Interviewer: The target is the N-terminal histone-binding domain of an insect (Neoptera) inhibitor of growth protein: MTSPLYLEQYLDSLEHLPTELQRNFTLMRELDSRAQVLMKTIDAQADEYLRNQKNFTPEQTKEQLEKIQNLFNKAKEYGDDKVQLAIQTYELVDKHIRRLDSDLARFESEIQDKAASSRNQEETQVGKS

The starting binder is a nanobody: QVQLQESGGGLVQAGGSLRLSCAASGSISDFAIMGWYRQAPGKQRELVAHSASSGTTDYADSVKGRFTISRDNAKNTVYLQMNSLKPEDTAVYYCNAGSLLRGAKPVDYWGQGTQVTVSS

Predicted structure:
């Protein structure tokens, strides 16, 4: 009474799924942390700009606003990376679900084939005897 | 381009302790996650512990309370303090580091492994 090898292999791969999920969630949390640090930097540079804007030339104003904009862009990049990592995490779970569906369909087909073969063998034996 | 060098493995009696170290060298110095995996003969590689650069740590249930991961971000080095060692901890221990590059997938680097053998 042993299960098919491919089902045992699926169960083995499932043992590692919680670890892969945990790692991905930890990486998402790291991206959040990095974005939060950038937002604090942006706040500090925005405060400095507002305190000193009266003394800035138009060129200095442009440079300061470009620095702040570049920090916003980097924070958005961390956000975009987090979305991509979330999509990959969903696809990882979906892959395991799809493999389970495939393995169960294969198992059901193999059971039906064995039942049909046993029926045919019984019919053949009755016809001979 | 990135090399991970493990050290600190060896032979120890059950109940003993070992401290593993892994230093990353090369062109990448910003690793979002570093950690340890292990592989016993005939078994699949399994997570032991990992540590994010922000300080978050996670452990396999089999080592909680006995193992402690720590890291020095300035040296790109991760440590694994292994206490109350059991024969079932016998395995090759691999260092792992993940770099977050812009894109869909983190880039993973692996060390060559260090043998830990726990005798009864």
């Amino acid at each position: 009474m042993t299960s098919p090898l491919y089902l045992e292999q699926y169960l083995d791969s499932l043992e590692h799924l919680p670890t892969e999920l945990q790692r991905n969630f930890t990486l998402m949390r790291e991206l959040d942390s990095r974005a939060q640090v950038l937002m604090k930097t942006i706040d500090a540079q925005a405060d400095e700009y507002l305190r000193n804007q009266k003394n800035f030339t138009p060129e200095q104003t442009k440079e300061q606003l470009e620095k702040i904009q570049n920090l916003f862009n980097k924070a958005k990049e961390y956000g975009d990376d987090k979305v991509q990592l979330a999509i990959q995490t969903y696809e990882l779970v979906d892959k395991h679900i799809r493999r389970l569906d495939s393995d169960l369909a294969r198992f059901e087909s193999e059971i039906q084939d064995k039942a049909a073969s046993s029926r045919n063998q019984e019919e053949t034996q009755v016809g001979k005897s | 381009q990135v090399q991970l060098q493990e050290s600190g493995g060896g032979l120890v009696q059950a109940g003993g302790s070992l401290r593993l170290s892994c230093a990353a060298s090369g062109s990448i110095s910003d690793f979002a996650i570093m950690g340890w995996y292990r592989q016993a003969p005939g078994k699949q590689r399994e997570l032991v512990a990992h540590s994010a650069s922000s300080g978050t740590t996670d452990y396999a249930d089999s080592v909680k309370g006995r193992f402690t991961i720590s890291r020095d971000n300035a040296k790109n080095t991760v440590y694994l303090q292994m206490n109350s060692l059991k024969p079932e901890d016998t395995a090759v221990y691999y260092c792992n580091a993940g770099s977050l590059l812009r894109g869909a997938k983190p880039v993973d680097y692996w060390g060559q492994g260090t043998q830990v053998t726990v005798s009864s």

Where do they meet?

Designer: On a helical target surface, where Leu27 and Leu31 lie among Arg23, Thr26, Glu30 and Arg34, near the acidic Glu77, Asp80 and Asp81. Every structure and binding effect here is computed, not measured. Numbering runs sequentially along each chain, without an antibody scheme. Mutations are always in the binder, and the partners they touch belong to the target.

Interviewer: Each trial builds on the best design so far, the template. What about isoleucine 33 to glutamate, serine 53 to valine and leucine 100 to alanine?

Designer: Ile33 in CDR1 rests against Arg23, Thr26 and Leu27, Ser53 in CDR2 hydrogen-bonds to Glu30, and Leu100 in CDR3 covers Leu27 and Leu31. Predicted affinity falls sharply, with no reliable binding geometry. Stripping hydrophobic cover from the target's leucines is a plausible cause.

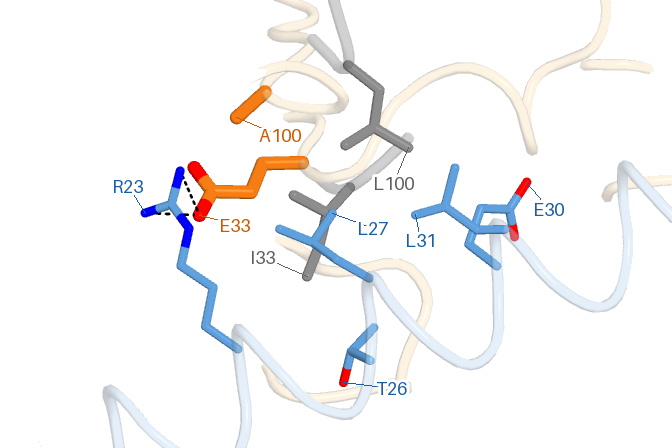
Isoleucine 33 to glutamate and leucine 100 to alanine near Leu27 and Leu31, with old side chains gray, new ones orange and target residues blue. These views use one predicted model apiece and draw its polar contacts as dashes; the text follows the consensus of the predictions, so the two can differ.

Interviewer: And alanine 32 to leucine, serine 53 to aspartate and serine 54 to asparagine?

Designer: Ala32 grazes Leu27, Glu30 and Arg34, while both serines hydrogen-bond to Glu30. The set is predicted to destabilize the complex and leaves the binder's placement uncertain. Asp53 may repel Glu30.

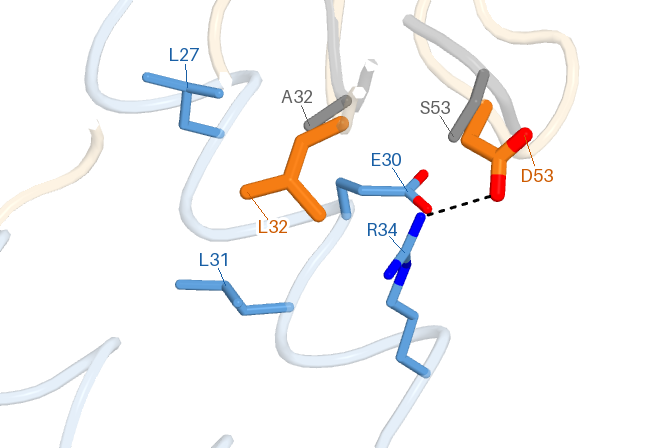
Alanine 32 to leucine and serine 53 to aspartate, near target Leu27, Glu30 and Arg34.

Interviewer: What does aspartate 58 to glutamate do alone?

Designer: Asp58 in CDR2 hydrogen-bonds to Gln22 and Thr26. Predicted affinity holds steady, so the template stays. The longer side chain keeps the Gln22 bond and drops the Thr26 bond, apparently at little cost.

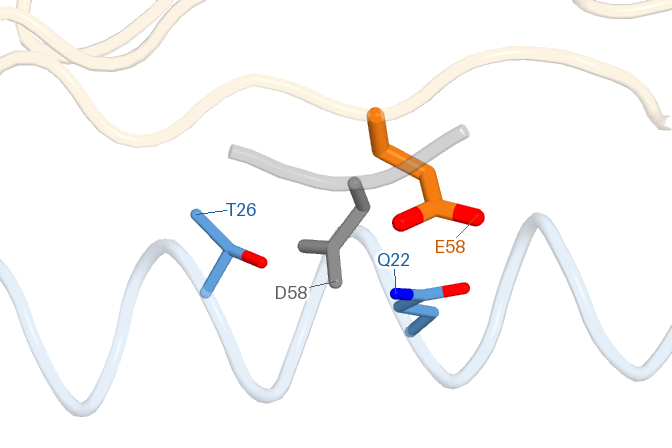
Aspartate 58 to glutamate, beside target Gln22 and Thr26.

Interviewer: How about valine 107 to leucine?

Designer: Val107 in CDR3 has no lasting contact with the target. Predicted affinity is essentially unchanged. Leucine finds no partner either and is not kept.

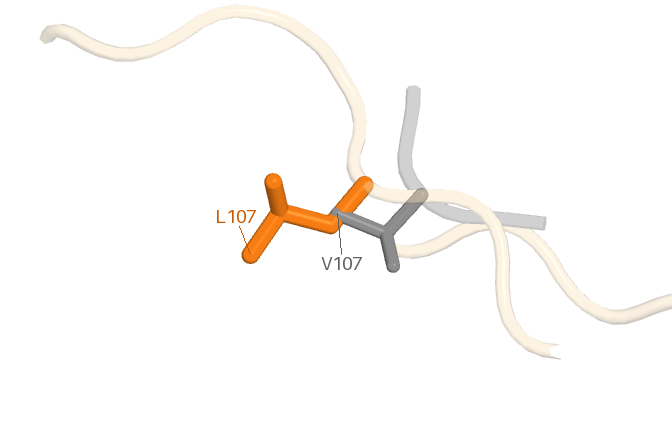
Valine 107 to leucine, with no target residue close enough to draw.

Interviewer: Aspartate 30 to tyrosine, alanine 32 to isoleucine and arginine 102 to threonine?

Designer: The binder's Asp30 forms a salt bridge with Arg34, which Ala32 brushes, and Arg102 in CDR3 pairs with Glu77, Asp80 and Asp81. Predicted affinity falls, and no dependable arrangement emerges. Removing charge pairs from two loops could explain it.

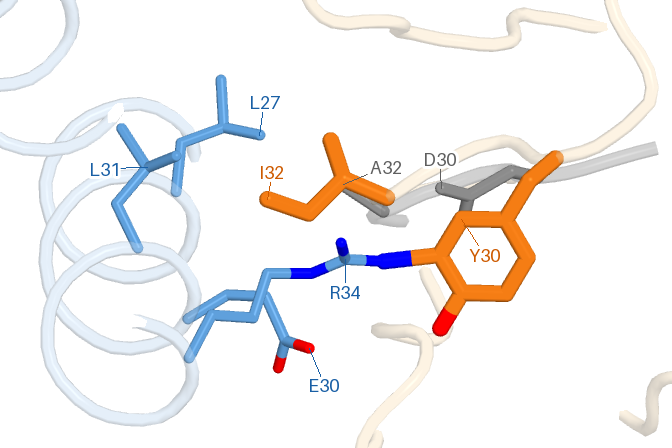
Alanine 32 to isoleucine and aspartate 30 to tyrosine, near target Leu31 and Arg34.

Interviewer: What about phenylalanine 31 to tyrosine with isoleucine 33 to valine?

Designer: Phe31 just reaches Arg34, and Ile33 lies against Arg23, Thr26 and Leu27. The pair is predicted to destabilize the complex, with the geometry unresolved. Valine may be too short, though its effect is not isolated.

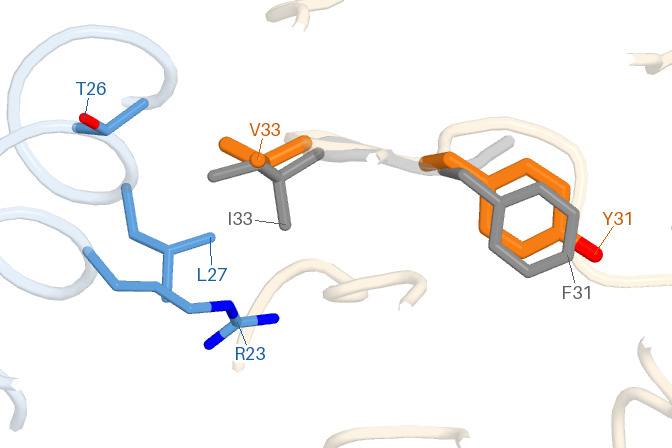
Isoleucine 33 to valine and phenylalanine 31 to tyrosine, with target Arg23, Thr26 and Leu27.

Interviewer: And isoleucine 33 to valine with serine 54 to glycine and arginine 102 to tyrosine?

Designer: Ile33 meets the Leu27 area, Ser54 bonds to Glu30, and Arg102 faces the acidic patch. Predicted affinity falls, without a trustworthy structure. Losing both the serine hydroxyl and the positive charge probably contributes.

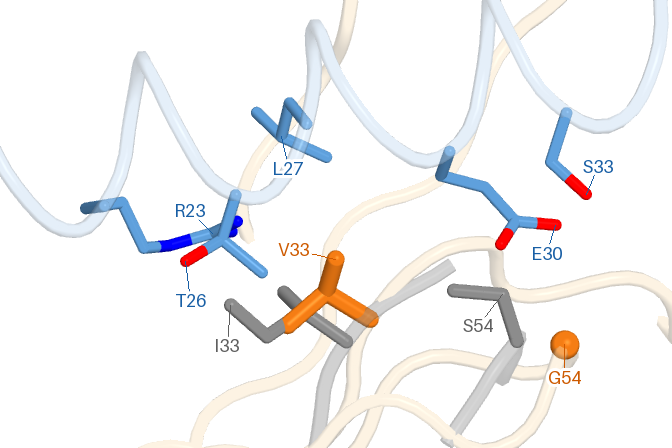
Isoleucine 33 to valine and serine 54 to glycine, near target Thr26, Leu27 and Glu30.

Interviewer: Aspartate 30 to lysine, leucine 101 to isoleucine and arginine 102 to isoleucine?

Designer: Asp30 and Arg102 make their salt bridges, while Leu101 skims Asp81. This trial is predicted to destabilize the complex, and its contacts are uncertain. Lysine may repel Arg34, and isoleucine cannot pair with the target's acids.

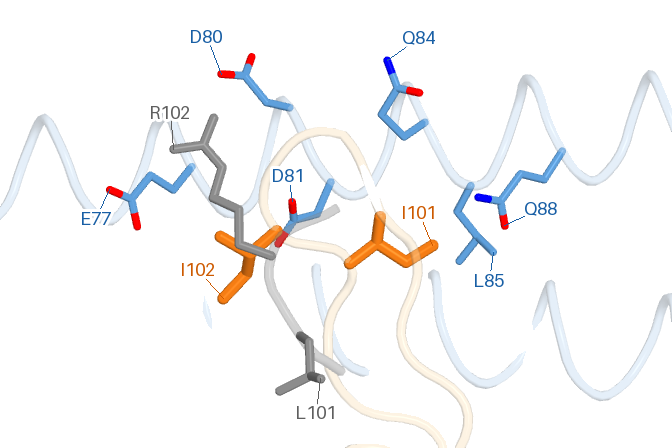
Arginine 102 to isoleucine and leucine 101 to isoleucine, near target Glu77, Asp80 and Asp81.

Interviewer: What happens with histidine 50 to tyrosine and alanine 52 to glutamine?

Designer: In CDR2, His50 leans on Arg23, and Ala52 lightly meets Thr26 and Glu30. Predicted affinity falls, and the binder has no clear placement. Larger side chains may crowd the helix.

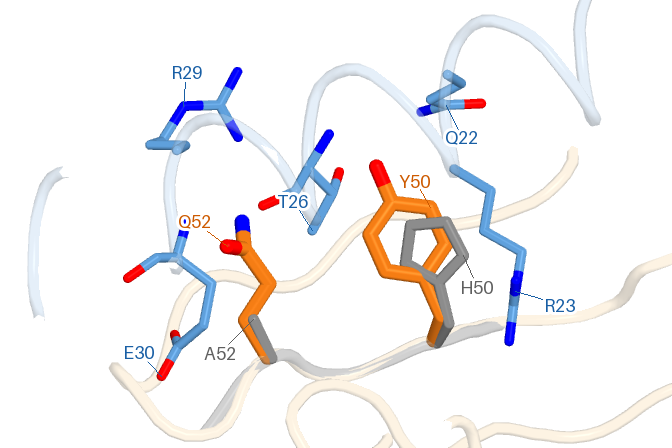
Histidine 50 to tyrosine and alanine 52 to glutamine, overlaid on the earlier pose near target Arg23, Thr26 and Glu30.

Interviewer: And lysine 105 to serine?

Designer: Lys105 in CDR3 grazes Gln88. Predicted affinity stays level, so lysine remains. Serine does hydrogen-bond to Gln88, but that may only replace a bond to water.

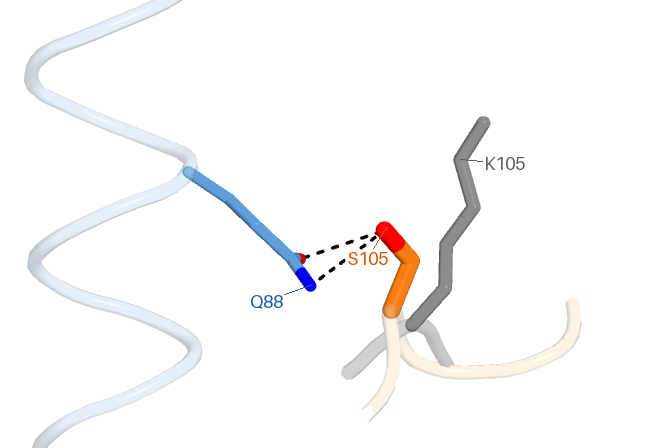
Lysine 105 to serine, beside target Gln88.

Interviewer: How about serine 99 to methionine?

Designer: Ser99 in CDR3 makes no consistent target contact. The mutation is predicted to stabilize the complex and joins the template. Met99 has no steady partner either, though Arg102 now also presses against Asp81. The loop may settle differently, but the contacts do not clearly explain the gain.

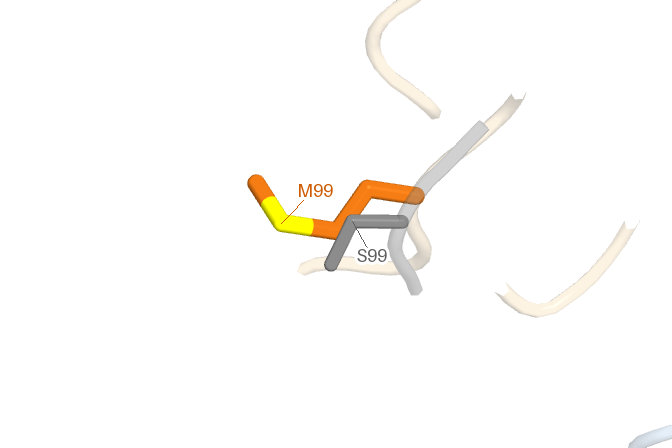
Serine 99 to methionine, with no target residue near enough to show.

Interviewer: Serine 53 to tyrosine, arginine 102 to tryptophan and glycine 103 to tyrosine?

Designer: Ser53 bonds to Glu30, Arg102 pairs with Glu77 and Asp81, and Gly103 brushes Asp81. Predicted affinity falls steeply, leaving no credible geometry. The bulky rings may fit poorly, and tryptophan cannot replace the salt bridges.

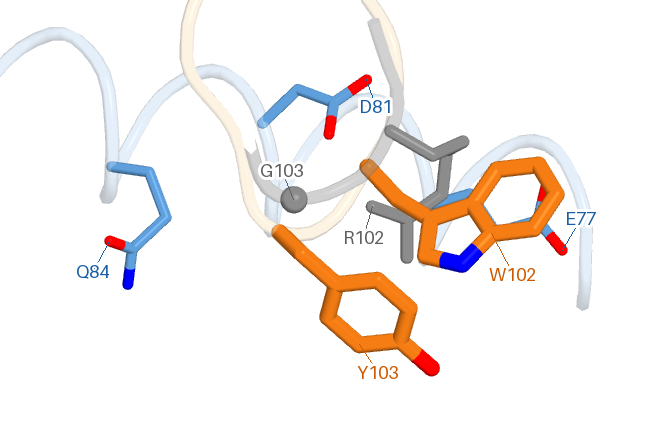
Arginine 102 to tryptophan and glycine 103 to tyrosine, near target Glu77, Asp81 and Gln84.

Interviewer: What about isoleucine 33 to valine, serine 54 to glutamate and proline 106 to serine?

Designer: Ile33 spans Arg23, Thr26 and Leu27, Ser54 bonds to Glu30, and Pro106 in CDR3 touches Leu27 and Leu85. Together the mutations are predicted to destabilize the complex. Val33 keeps only Thr26, Glu54 trades the Glu30 bonds for contact with target Ser33, and Ser106 merely skims Arg23. New contacts from binder Leu100 and Ala104 apparently cannot compensate.

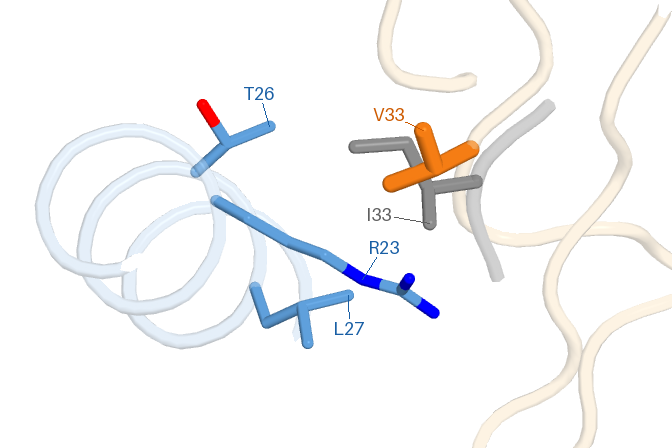
Isoleucine 33 to valine, beside target Arg23, Thr26 and Leu27.

Interviewer: And aspartate 58 to glutamate with asparagine 96 to tyrosine?

Designer: In this template, Asp58 bonds to Thr26 and pairs with Arg29, while Asn96 in CDR3 hydrogen-bonds to Arg23. Predicted affinity hardly moves, and neither is kept. Glu58 preserves both interactions, whereas Tyr96 loses the bond. Gains and losses across the interface seem to cancel.

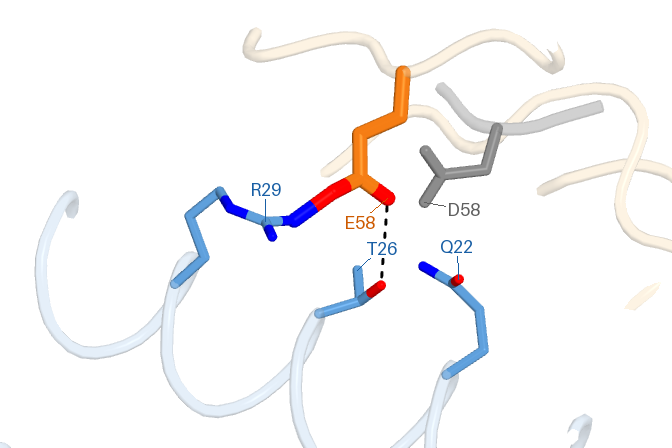
Aspartate 58 to glutamate, near target Gln22, Thr26 and Arg29.

Interviewer: Isoleucine 33 to arginine with threonine 56 to asparagine?

Designer: Ile33 sits against Arg23, Thr26 and Leu27, and Thr56 in CDR2 just reaches Arg29. The pair is predicted to destabilize the complex severely, with no reliable placement. A long, positive side chain probably suits neither Leu27 nor Arg23.

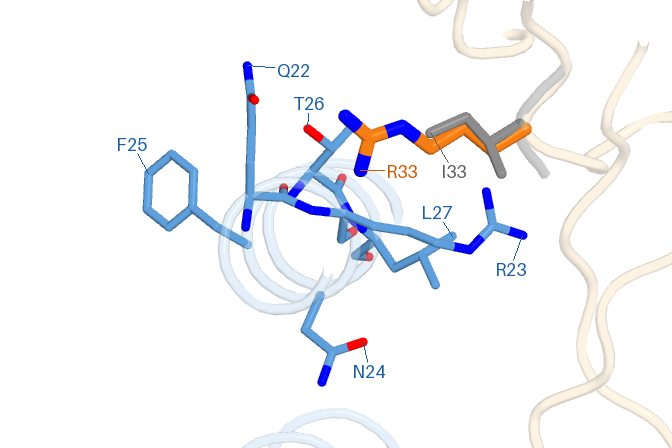
Isoleucine 33 to arginine, overlaid on the earlier pose near target Arg23, Thr26 and Leu27.

Interviewer: What about alanine 32 to tyrosine and glycine 98 to leucine?

Designer: Ala32 only grazes Leu27, Glu30 and Arg34, as Gly98 in CDR3 does Arg23. Predicted affinity rises sharply, and both enter the template. Tyr32 lies across Leu27, Glu30, Leu31 and Arg34, while Leu98 meets Arg23 and Leu27. Elsewhere in the binder, Gly103 and Ala104 gain contacts as Pro106 loses its packing. Filling space around Leu27 likely helps, though neither mutation can take sole credit.

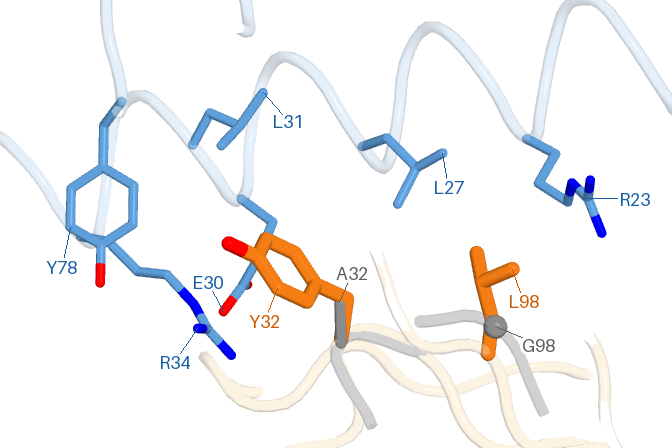
Alanine 32 to tyrosine and glycine 98 to leucine, near target Arg23, Leu27, Leu31 and Arg34.

Interviewer: And serine 53 to histidine, threonine 56 to isoleucine and aspartate 58 to glutamate?

Designer: Ser53 now bonds to Glu30 and Arg34, Thr56 brushes Arg29, and Asp58 bonds to Gln22 and Thr26. The combination is predicted to stabilize the complex and becomes the template. His53 gives up those bonds, but Ile56 rests against Arg29, and Glu58 forms a salt bridge with it while holding Gln22. Binder His50 and Ala52 also gain contacts. Engaging both the carbon chain and charge of Arg29 may explain this, since Glu58 alone is neutral in an earlier template.

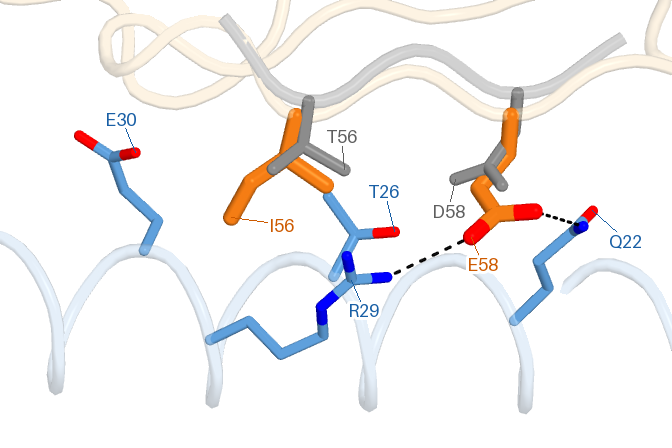
Aspartate 58 to glutamate and threonine 56 to isoleucine, near target Gln22 and Arg29.

Interviewer: Which design is best overall?

Designer: That one, carrying Tyr32, His53, Ile56, Glu58, Leu98 and Met99. Its predicted affinity is far above the start's, and its interface is modelled with confidence: QVQLQESGGGLVQAGGSLRLSCAASGSISDFYIMGWYRQAPGKQRELVAHSAHSGITEYADSVKGRFTISRDNAKNTVYLQMNSLKPEDTAVYYCNALMLLRGAKPVDYWGQGTQVTVSS

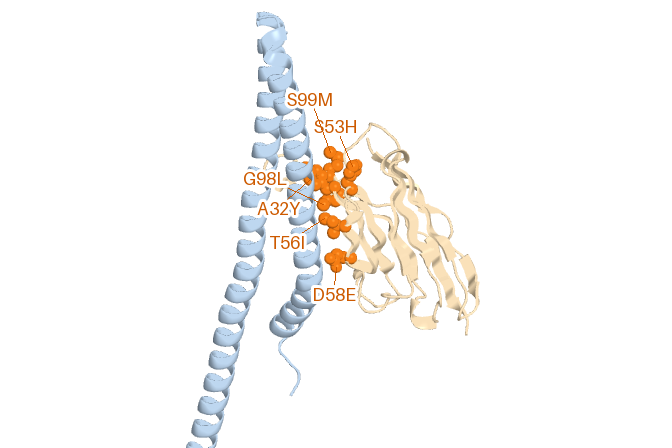
The final complex, with the target pale blue, the binder pale orange and the mutated side chains as orange spheres.

Interviewer: So what does this target want from a binder?

Designer: The predictions favor aromatic and aliphatic cover around the target's Leu27 and Leu31, supplied by binder Tyr32, Ile33, Leu98 and Leu100. Around that core they favor complementary charges: binder Asp30, Glu58 and Asp108 face target Arg34, Arg29 and Arg23 respectively, and Arg102 faces Glu77 and Asp81. The binder's small, polar Ser54 bonds to Glu30, Ile56 lines Arg29, and Met99 seems to help indirectly.

They disfavor shortening or charging binder position 33, replacing Ser54 or Arg102, and enlarging positions 50 and 52 together. Those warnings all come from combined mutations, so each position's share remains an inference.